Scientist: What surface does this minibinder cover on its target, the sensory transduction regulator from Phascolarctobacterium?

The target sequence is MAEEIKDTEVKEETAEVTAAAEKAEETLAMKKLTALKEFADAHEISGLQYLQINEANLLVNTRLLVEGQTLPLFIVVNNSVYTYLQAHLVTLTEEKKAATLSYLNELNNEFNMLKYSINPQGNVILTFSIPAGDDKFDPALVFALVDQLKAHLDTHYSALMEKIWSK

The 84-residue starting binder is MSEDDPAAKEALRRLKELLARAERLAERRPGDEEVEAAYVEIMRGVLFDQAAIPGAASEEKAREAVERTERVIDEFEERIRRLQ

Structure prediction before any mutation:
Amino acid sequence: MAEEIKDTEVKEETAEVTAAAEKAEETLAMKKLTALKEFADAHEISGLQYLQINEANLLVNTRLLVEGQTLPLFIVVNNSVYTYLQAHLVTLTEEKKAATLSYLNELNNEFNMLKYSINPQGNVILTFSIPAGDDKFDPALVFALVDQLKAHLDTHYSALMEKIWSK
Amino acid sequence: MSEDDPAAKEALRRLKELLARAERLAERRPGDEEVEAAYVEIMRGVLFDQAAIPGAASEEKAREAVERTERVIDEFEERIRRLQ
């Protein structure tokens, strides 16, 4: 009646289970959001609202000033290697969708790092996709690309509005 | 218009209700990646619209945001119903 296996394995297993239970693993989405929040706090970047859509999808909600307009900007934070910047540019009427899509396609052919699209609600959205390998998520890069997105819009927003609203 | 404008408050209330409806619809197909992606897209669009309503140019624009969102969710429901 050797109890050798029960005695040793029970003690080691119990300690490891307890340690594992006390160390809840943070998701990649939460790690990214925490890094963004810590960077923003350290650099006194204000005007950010942190939102949870569900367990796998988090957002940073903020604004861009472009041509005197305050445009909504989301930083889309999830468990993928991608983080997205999405700016809401304008809301279209049904009559404008077809011509606007054609023009947005022209813009998408011109710029490789950006995607113009119309969401199901009829909002024209500009998206930057920011990849990060394994341990390479860089909140400084994210905020630098927010500046890059603003610079792009400072150059192109007026022409886009003229194209959408002209006949 | 401001957040205190009755039309803005009504639009924000309706968008909140519509979002709750979309969430319930998505939960009818738990784990379906296509349904989850559609729900997340609806959620982001509603959040854009809610952020824009306090600055909306008119009561009509706020109402249009609600109406567009409702149409999108009606289509989402139809899609889910066909899957069941």

Colleague: It covers a face made mostly of strands, with hydrophobic side chains among polar ones. The structures and binding effects we discuss are all computed, not measured. On the binder's second helix, M43 rests on target I53, L47 on target F74, and F48 on a patch including target P72, F74 and H88. The third helix meets the target loop carrying P120 and Q121.

Scientist: What does the replacement D49S, in the binder's second helix, do?

Colleague: Computed binding goes up. Aspartate and serine both hydrogen-bond to target N123, so the contacts alone don't explain the gain. Serine may offer the same bond without the cost of drawing a charge partly out of water. This variant becomes the working design, the one we build on and compare against.

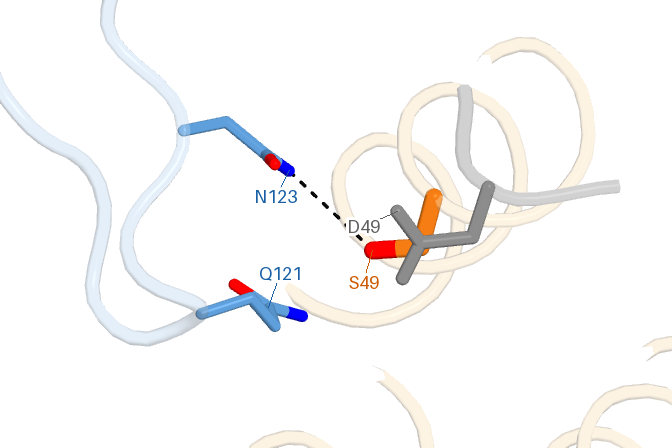
Binder replacement D49S is shown with the old side chain in gray, the new one in orange, and target Q121 and N123 in blue. Throughout, dashed lines are the polar contacts of just the one model drawn; the discussion ignores those that don't recur across predictions.

Scientist: How about I80V, in the third helix?

Colleague: Predicted binding is about the same. Neither side chain keeps contact with the target, and losing a methyl group here seems to matter little. The working design keeps I80.

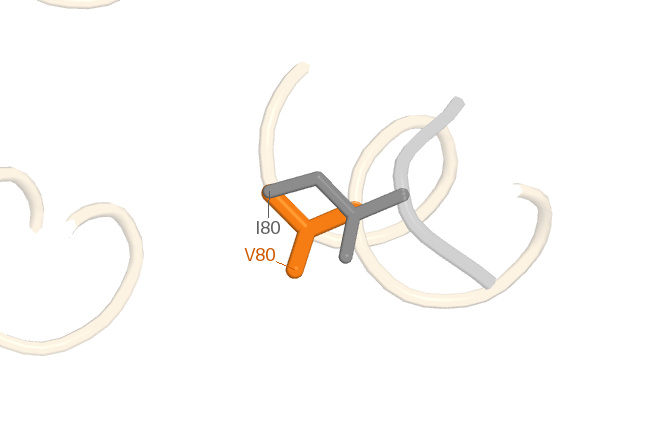
Binder replacement I80V is shown, with no target residue near enough to draw.

Scientist: What happens with Y39N, M43L and A51L together, all in the second helix?

Colleague: That variant is predicted to bind worse. In the working design, binder Y39 grazes target I53, M43 rests against it, and A51 sits on target P72. The variant can't be placed reliably on the target, so I can't describe new contacts or blame any one replacement. None is kept.

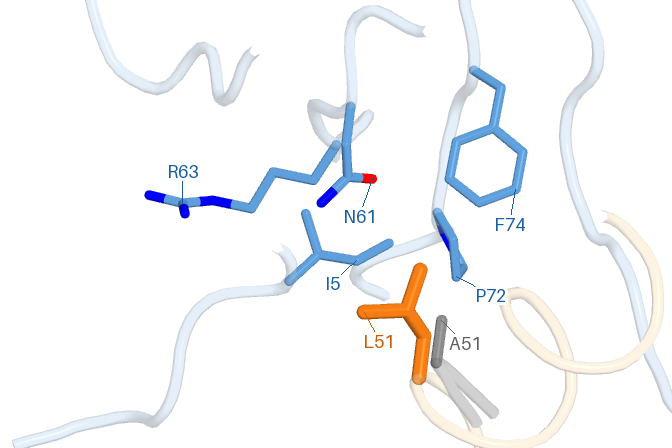
Binder replacement A51L is shown with target I5, N61, R63, P72 and F74.

Scientist: And R44L with A51F, on that same helix?

Colleague: This pair is predicted to bind better. Binder R44 lies against target V76 and hydrogen-bonds to Q86, whereas leucine settles against target L59 and F74. Binder A51 meets only target P72, while phenylalanine spreads across R63, T70, L71 and P72. The binder also shifts, so its F48 leaves target F74, Q86 and I125 and meets N123.

Leucine plausibly suits its hydrophobic neighbours better than a charged arginine does, and the ring covers more surface than alanine, but I can't divide the credit. Both join the working design.

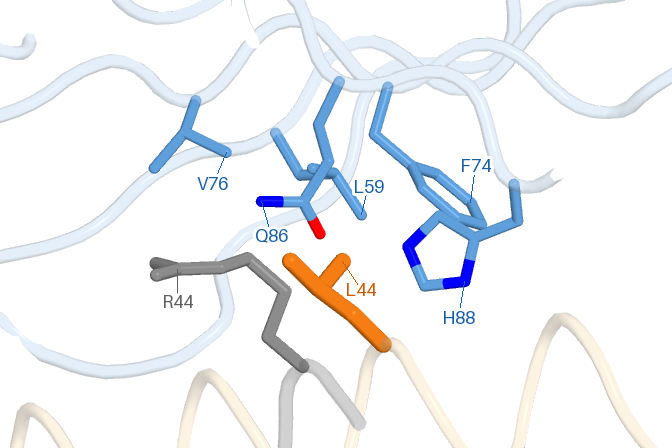
Binder replacement R44L is shown among target L59, F74, V76, Q86 and H88.

Scientist: What does Y39H do, earlier along that helix?

Colleague: Computed binding goes up by a large margin. Both rings lie against target I53, but histidine adds a hydrogen bond to target N54. Binder E36 also comes against N54 and makes a backbone hydrogen bond with it, although this puts it near the like charge of target E55. My inference is that the smaller ring, with nitrogens able to donate or accept a hydrogen bond, helps seat this end of the helix. H39 is carried forward.

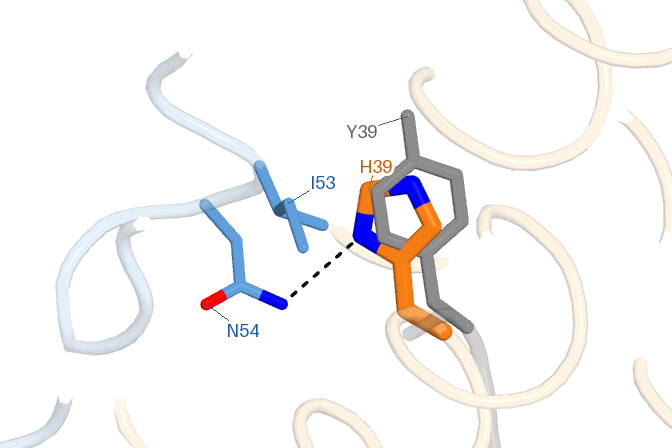
Binder replacement Y39H is shown beside target I53 and N54.

Scientist: What about nearby A37D?

Colleague: There is little change in computed binding. The alanine has no lasting target contact, and aspartate only brushes target N57, probably leaving its charge in water. Binder F51 picks up contact with target L71, to no evident benefit. A37 stays.

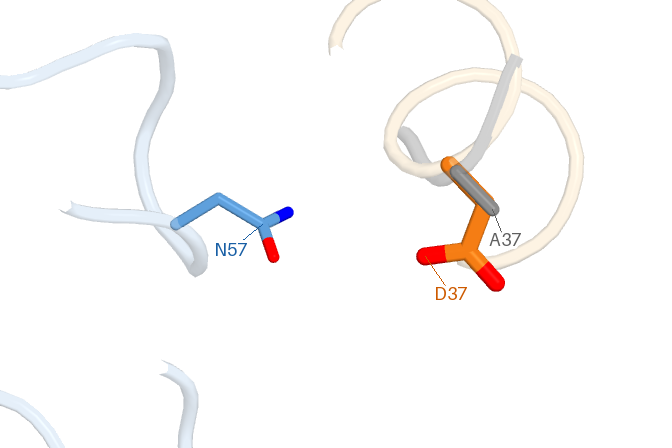
Binder replacement A37D is shown near target N57.

Scientist: How does L44W fare?

Colleague: It is predicted to bind far worse. Leucine fits against target L59 and F74, but with tryptophan no dependable bound arrangement emerges. The double ring may be too bulky for the space between helix and strands, though there are no new contacts to confirm that. The working design retains L44.

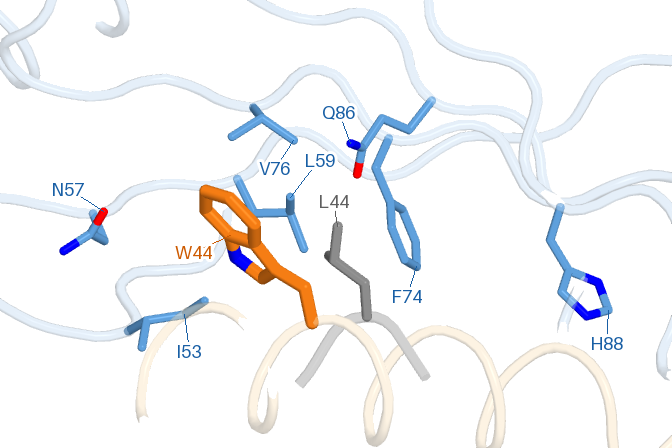
Binder replacement L44W is shown among target residues including L59, F74, V76 and H88.

Scientist: Suppose the binder takes L25I in the first helix, with A37D and G55E in the second.

Colleague: Computed binding stays roughly level. Binder positions 25 and 55 have no persistent target contact before or after, and D37 again just skims target N57. These replacements appear to leave the interface much as it is, and none is adopted.

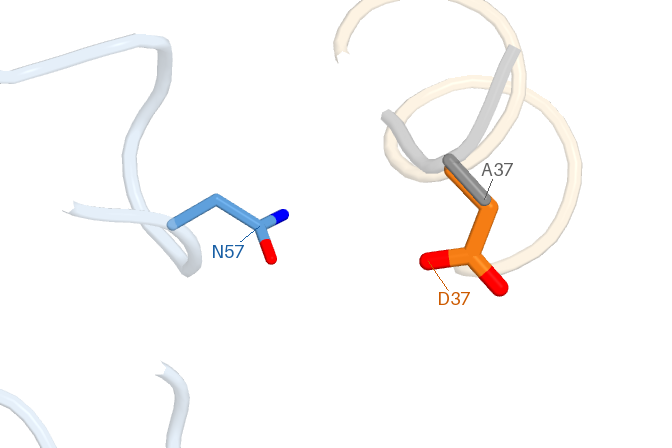
Binder replacement A37D from this combination is shown with target N57.

Scientist: And L19Q in the first helix, with V46I and Q50E in the second?

Colleague: Together they are predicted to bind better, although the contacts don't show why. Binder positions 19 and 50 make no sustained contact with the target, and position 46 only grazes target Q121 as either valine or isoleucine. An effect on the binder's own packing or charge is possible, but no single replacement can be credited. All three enter the working design.

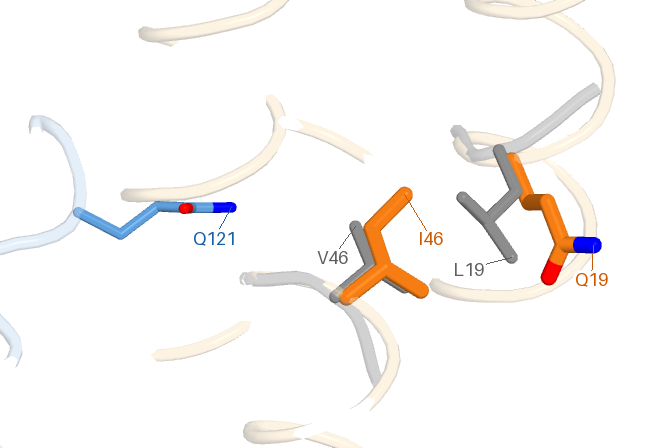
Binder replacements V46I and L19Q are shown with target Q121.

Scientist: What comes of F48N, in the second helix?

Colleague: Predicted binding hardly moves. Phenylalanine lies against target P72, H88, V90 and N123. Asparagine keeps P72 and H88, loses V90, and hydrogen-bonds to N123. At this partly polar patch, the new bond may make up for the lost hydrophobic contact. F48 remains.

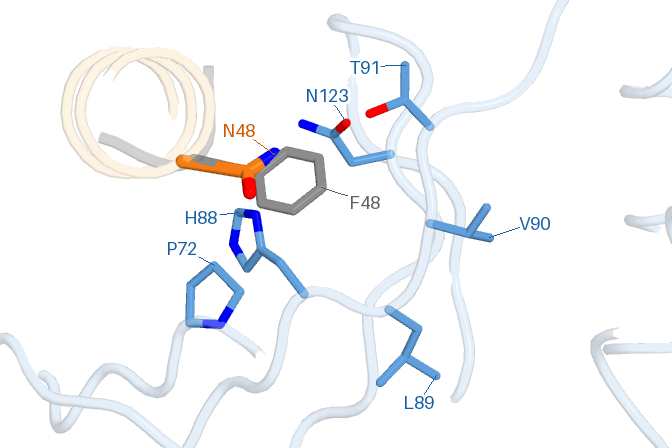
Binder replacement F48N is shown with target residues including P72, H88, V90 and N123.

Scientist: What about H39A?

Colleague: Computed binding goes down sharply. Alanine loses both the histidine's packing against target I53 and its hydrogen bond to N54. Binder E36 also leaves target N54, hydrogen-bonding to N57 instead and moving away from the like charge of target E55, which evidently doesn't compensate. Along with the tyrosine result, this suggests that histidine matters because it combines packing with a well-placed polar atom. H39 stays.

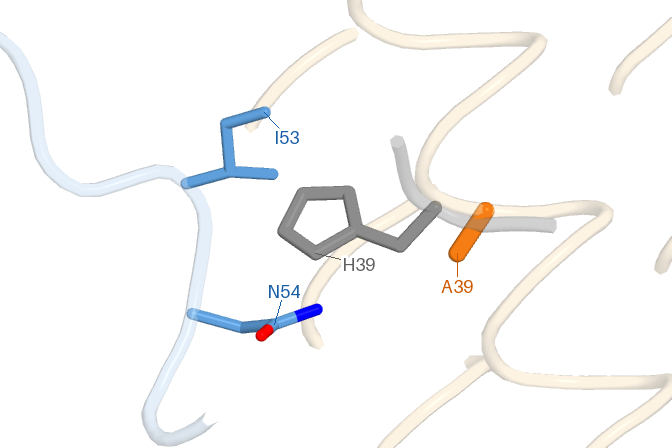
Binder replacement H39A is shown beside target I53 and N54.

Scientist: And L44S, paired with R71Y in the third helix?

Colleague: The variant is predicted to bind much worse. Serine still touches target F74 but loses leucine's contact with L59, while binder position 71 has no regular target partner in either form. I suspect the small polar serine leaves the hydrophobic patch poorly covered, though R71Y could contribute. Neither is carried forward.

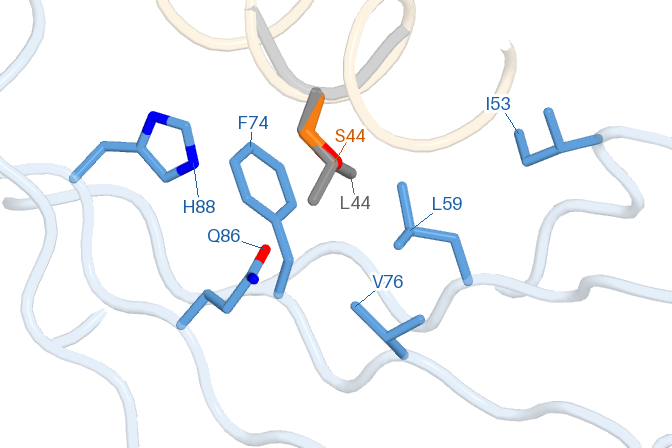
Binder replacement L44S is shown with target residues including I53, L59, F74 and V76.

Scientist: What do I42L and L44D do together in the second helix?

Colleague: Computed binding goes down a long way. Binder position 42 only brushes target Q121 either way. Aspartate at 44 touches target F74 and H88 and hydrogen-bonds to H88, but gives up L59. Binder E36 and H39 also lose their hydrogen bonds to target N54. Placing a charge against a hydrophobic patch probably costs more than the new bond returns, although the pairing leaves that unproven. The working design is unchanged.

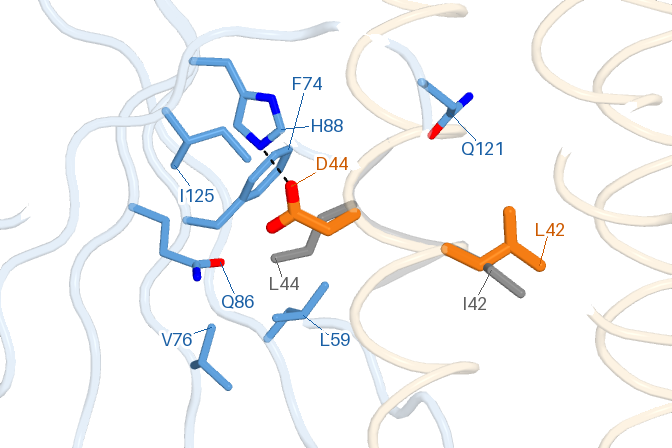
Binder replacements L44D and I42L are shown with target residues including L59, F74, H88 and Q121.

Scientist: How about E36K, V40E and L44I, along the same helix?

Colleague: This combination is predicted to bind far worse. Lysine at binder position 36 removes the like-charge pairing with target E55, but loses the backbone hydrogen bond to N54 and only skims target residues 54 to 57. Glutamate at 40 keeps valine's contacts with target I53 and N57 but loses V76. Isoleucine at 44 still meets target L59 and F74. Meanwhile, binder H39 comes away from target I53 and N54.

The damage seems to centre on binder positions 36 to 40, perhaps because glutamate brings a charge where valine meets hydrophobic side chains. No replacement is tested alone here, and none is kept.

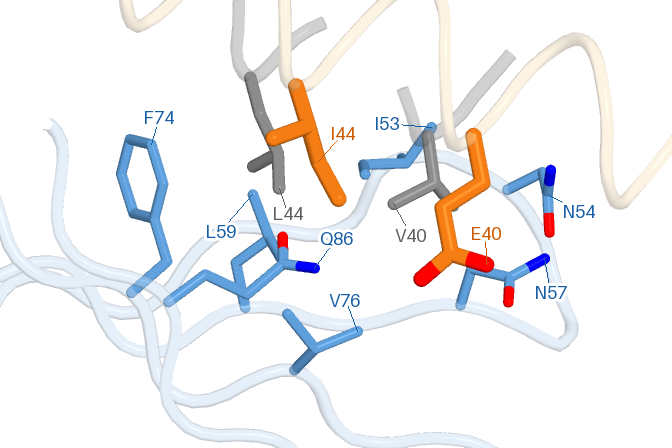
Binder replacements L44I and V40E are shown with target residues including I53, N57, L59, F74 and V76.

Scientist: What does I46Q do, also in the second helix?

Colleague: Computed binding goes down steeply. Both side chains only graze target Q121, so the interface contacts don't account for it. Since designs with valine or isoleucine fare well, a hydrophobic residue here may support the binder's own fold in a way that polar glutamine can't. I46 is retained.

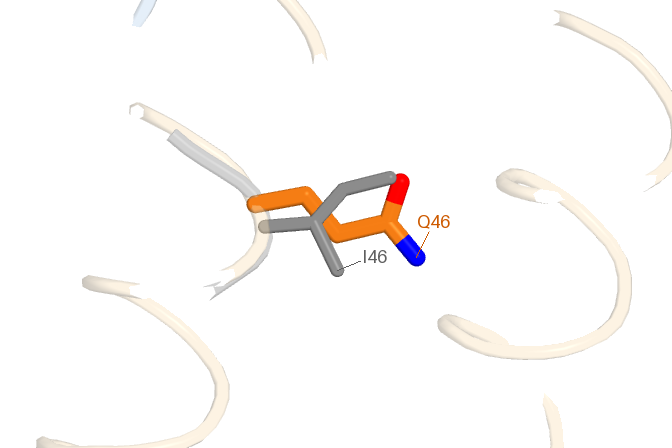
Binder replacement I46Q is shown, with no target residue close enough to draw.

Scientist: Which design comes out best overall?

Colleague: The working design carrying L19Q, Y39H, R44L, V46I, D49S, Q50E and A51F. It is predicted to bind far better than the starting binder, and its interface is modelled with confidence.

Its sequence is MSEDDPAAKEALRRLKELQARAERLAERRPGDEEVEAAHVEIMLGILFSEFAIPGAASEEKAREAVERTERVIDEFEERIRRLQ

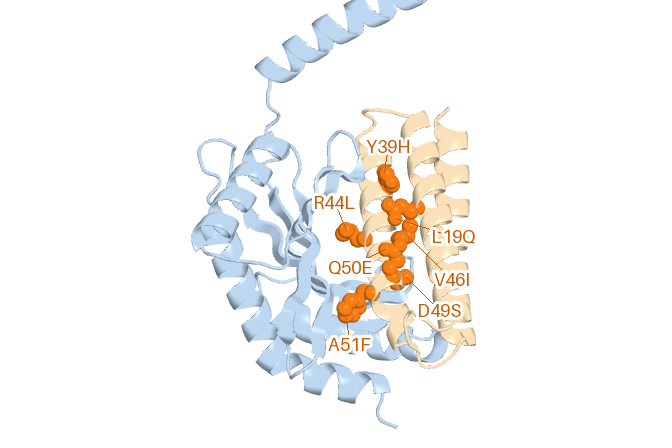
The whole final complex is shown with the target in pale blue, the binder in pale orange, and side chains that differ from the start as orange spheres.

Scientist: So what does this target want from a binder?

Colleague: The predictions favor a helix that lays a hydrophobic face across the strands: binder V40 and M43 on target I53, L44 on target L59 and F74, and L47 on target F74. At one end they favor histidine at binder position 39, touching target I53 and hydrogen-bonding to N54, with binder E36 alongside. At the other, binder F51 covers target R63, T70 and P72, though its benefit is seen only together with L44. From the third helix, R68 hydrogen-bonds to the backbone of target Q121, and V72 rests on target P120 and Q121.

On the binder, position 48 accepts phenylalanine or asparagine, 49 favors serine over aspartate, and 46 is best kept hydrophobic despite scarcely meeting the target. The predictions argue against tryptophan at 44 and, less directly, against small polar or charged residues there. They also disfavor replacements that cost the binder its hydrogen bonds to target N54.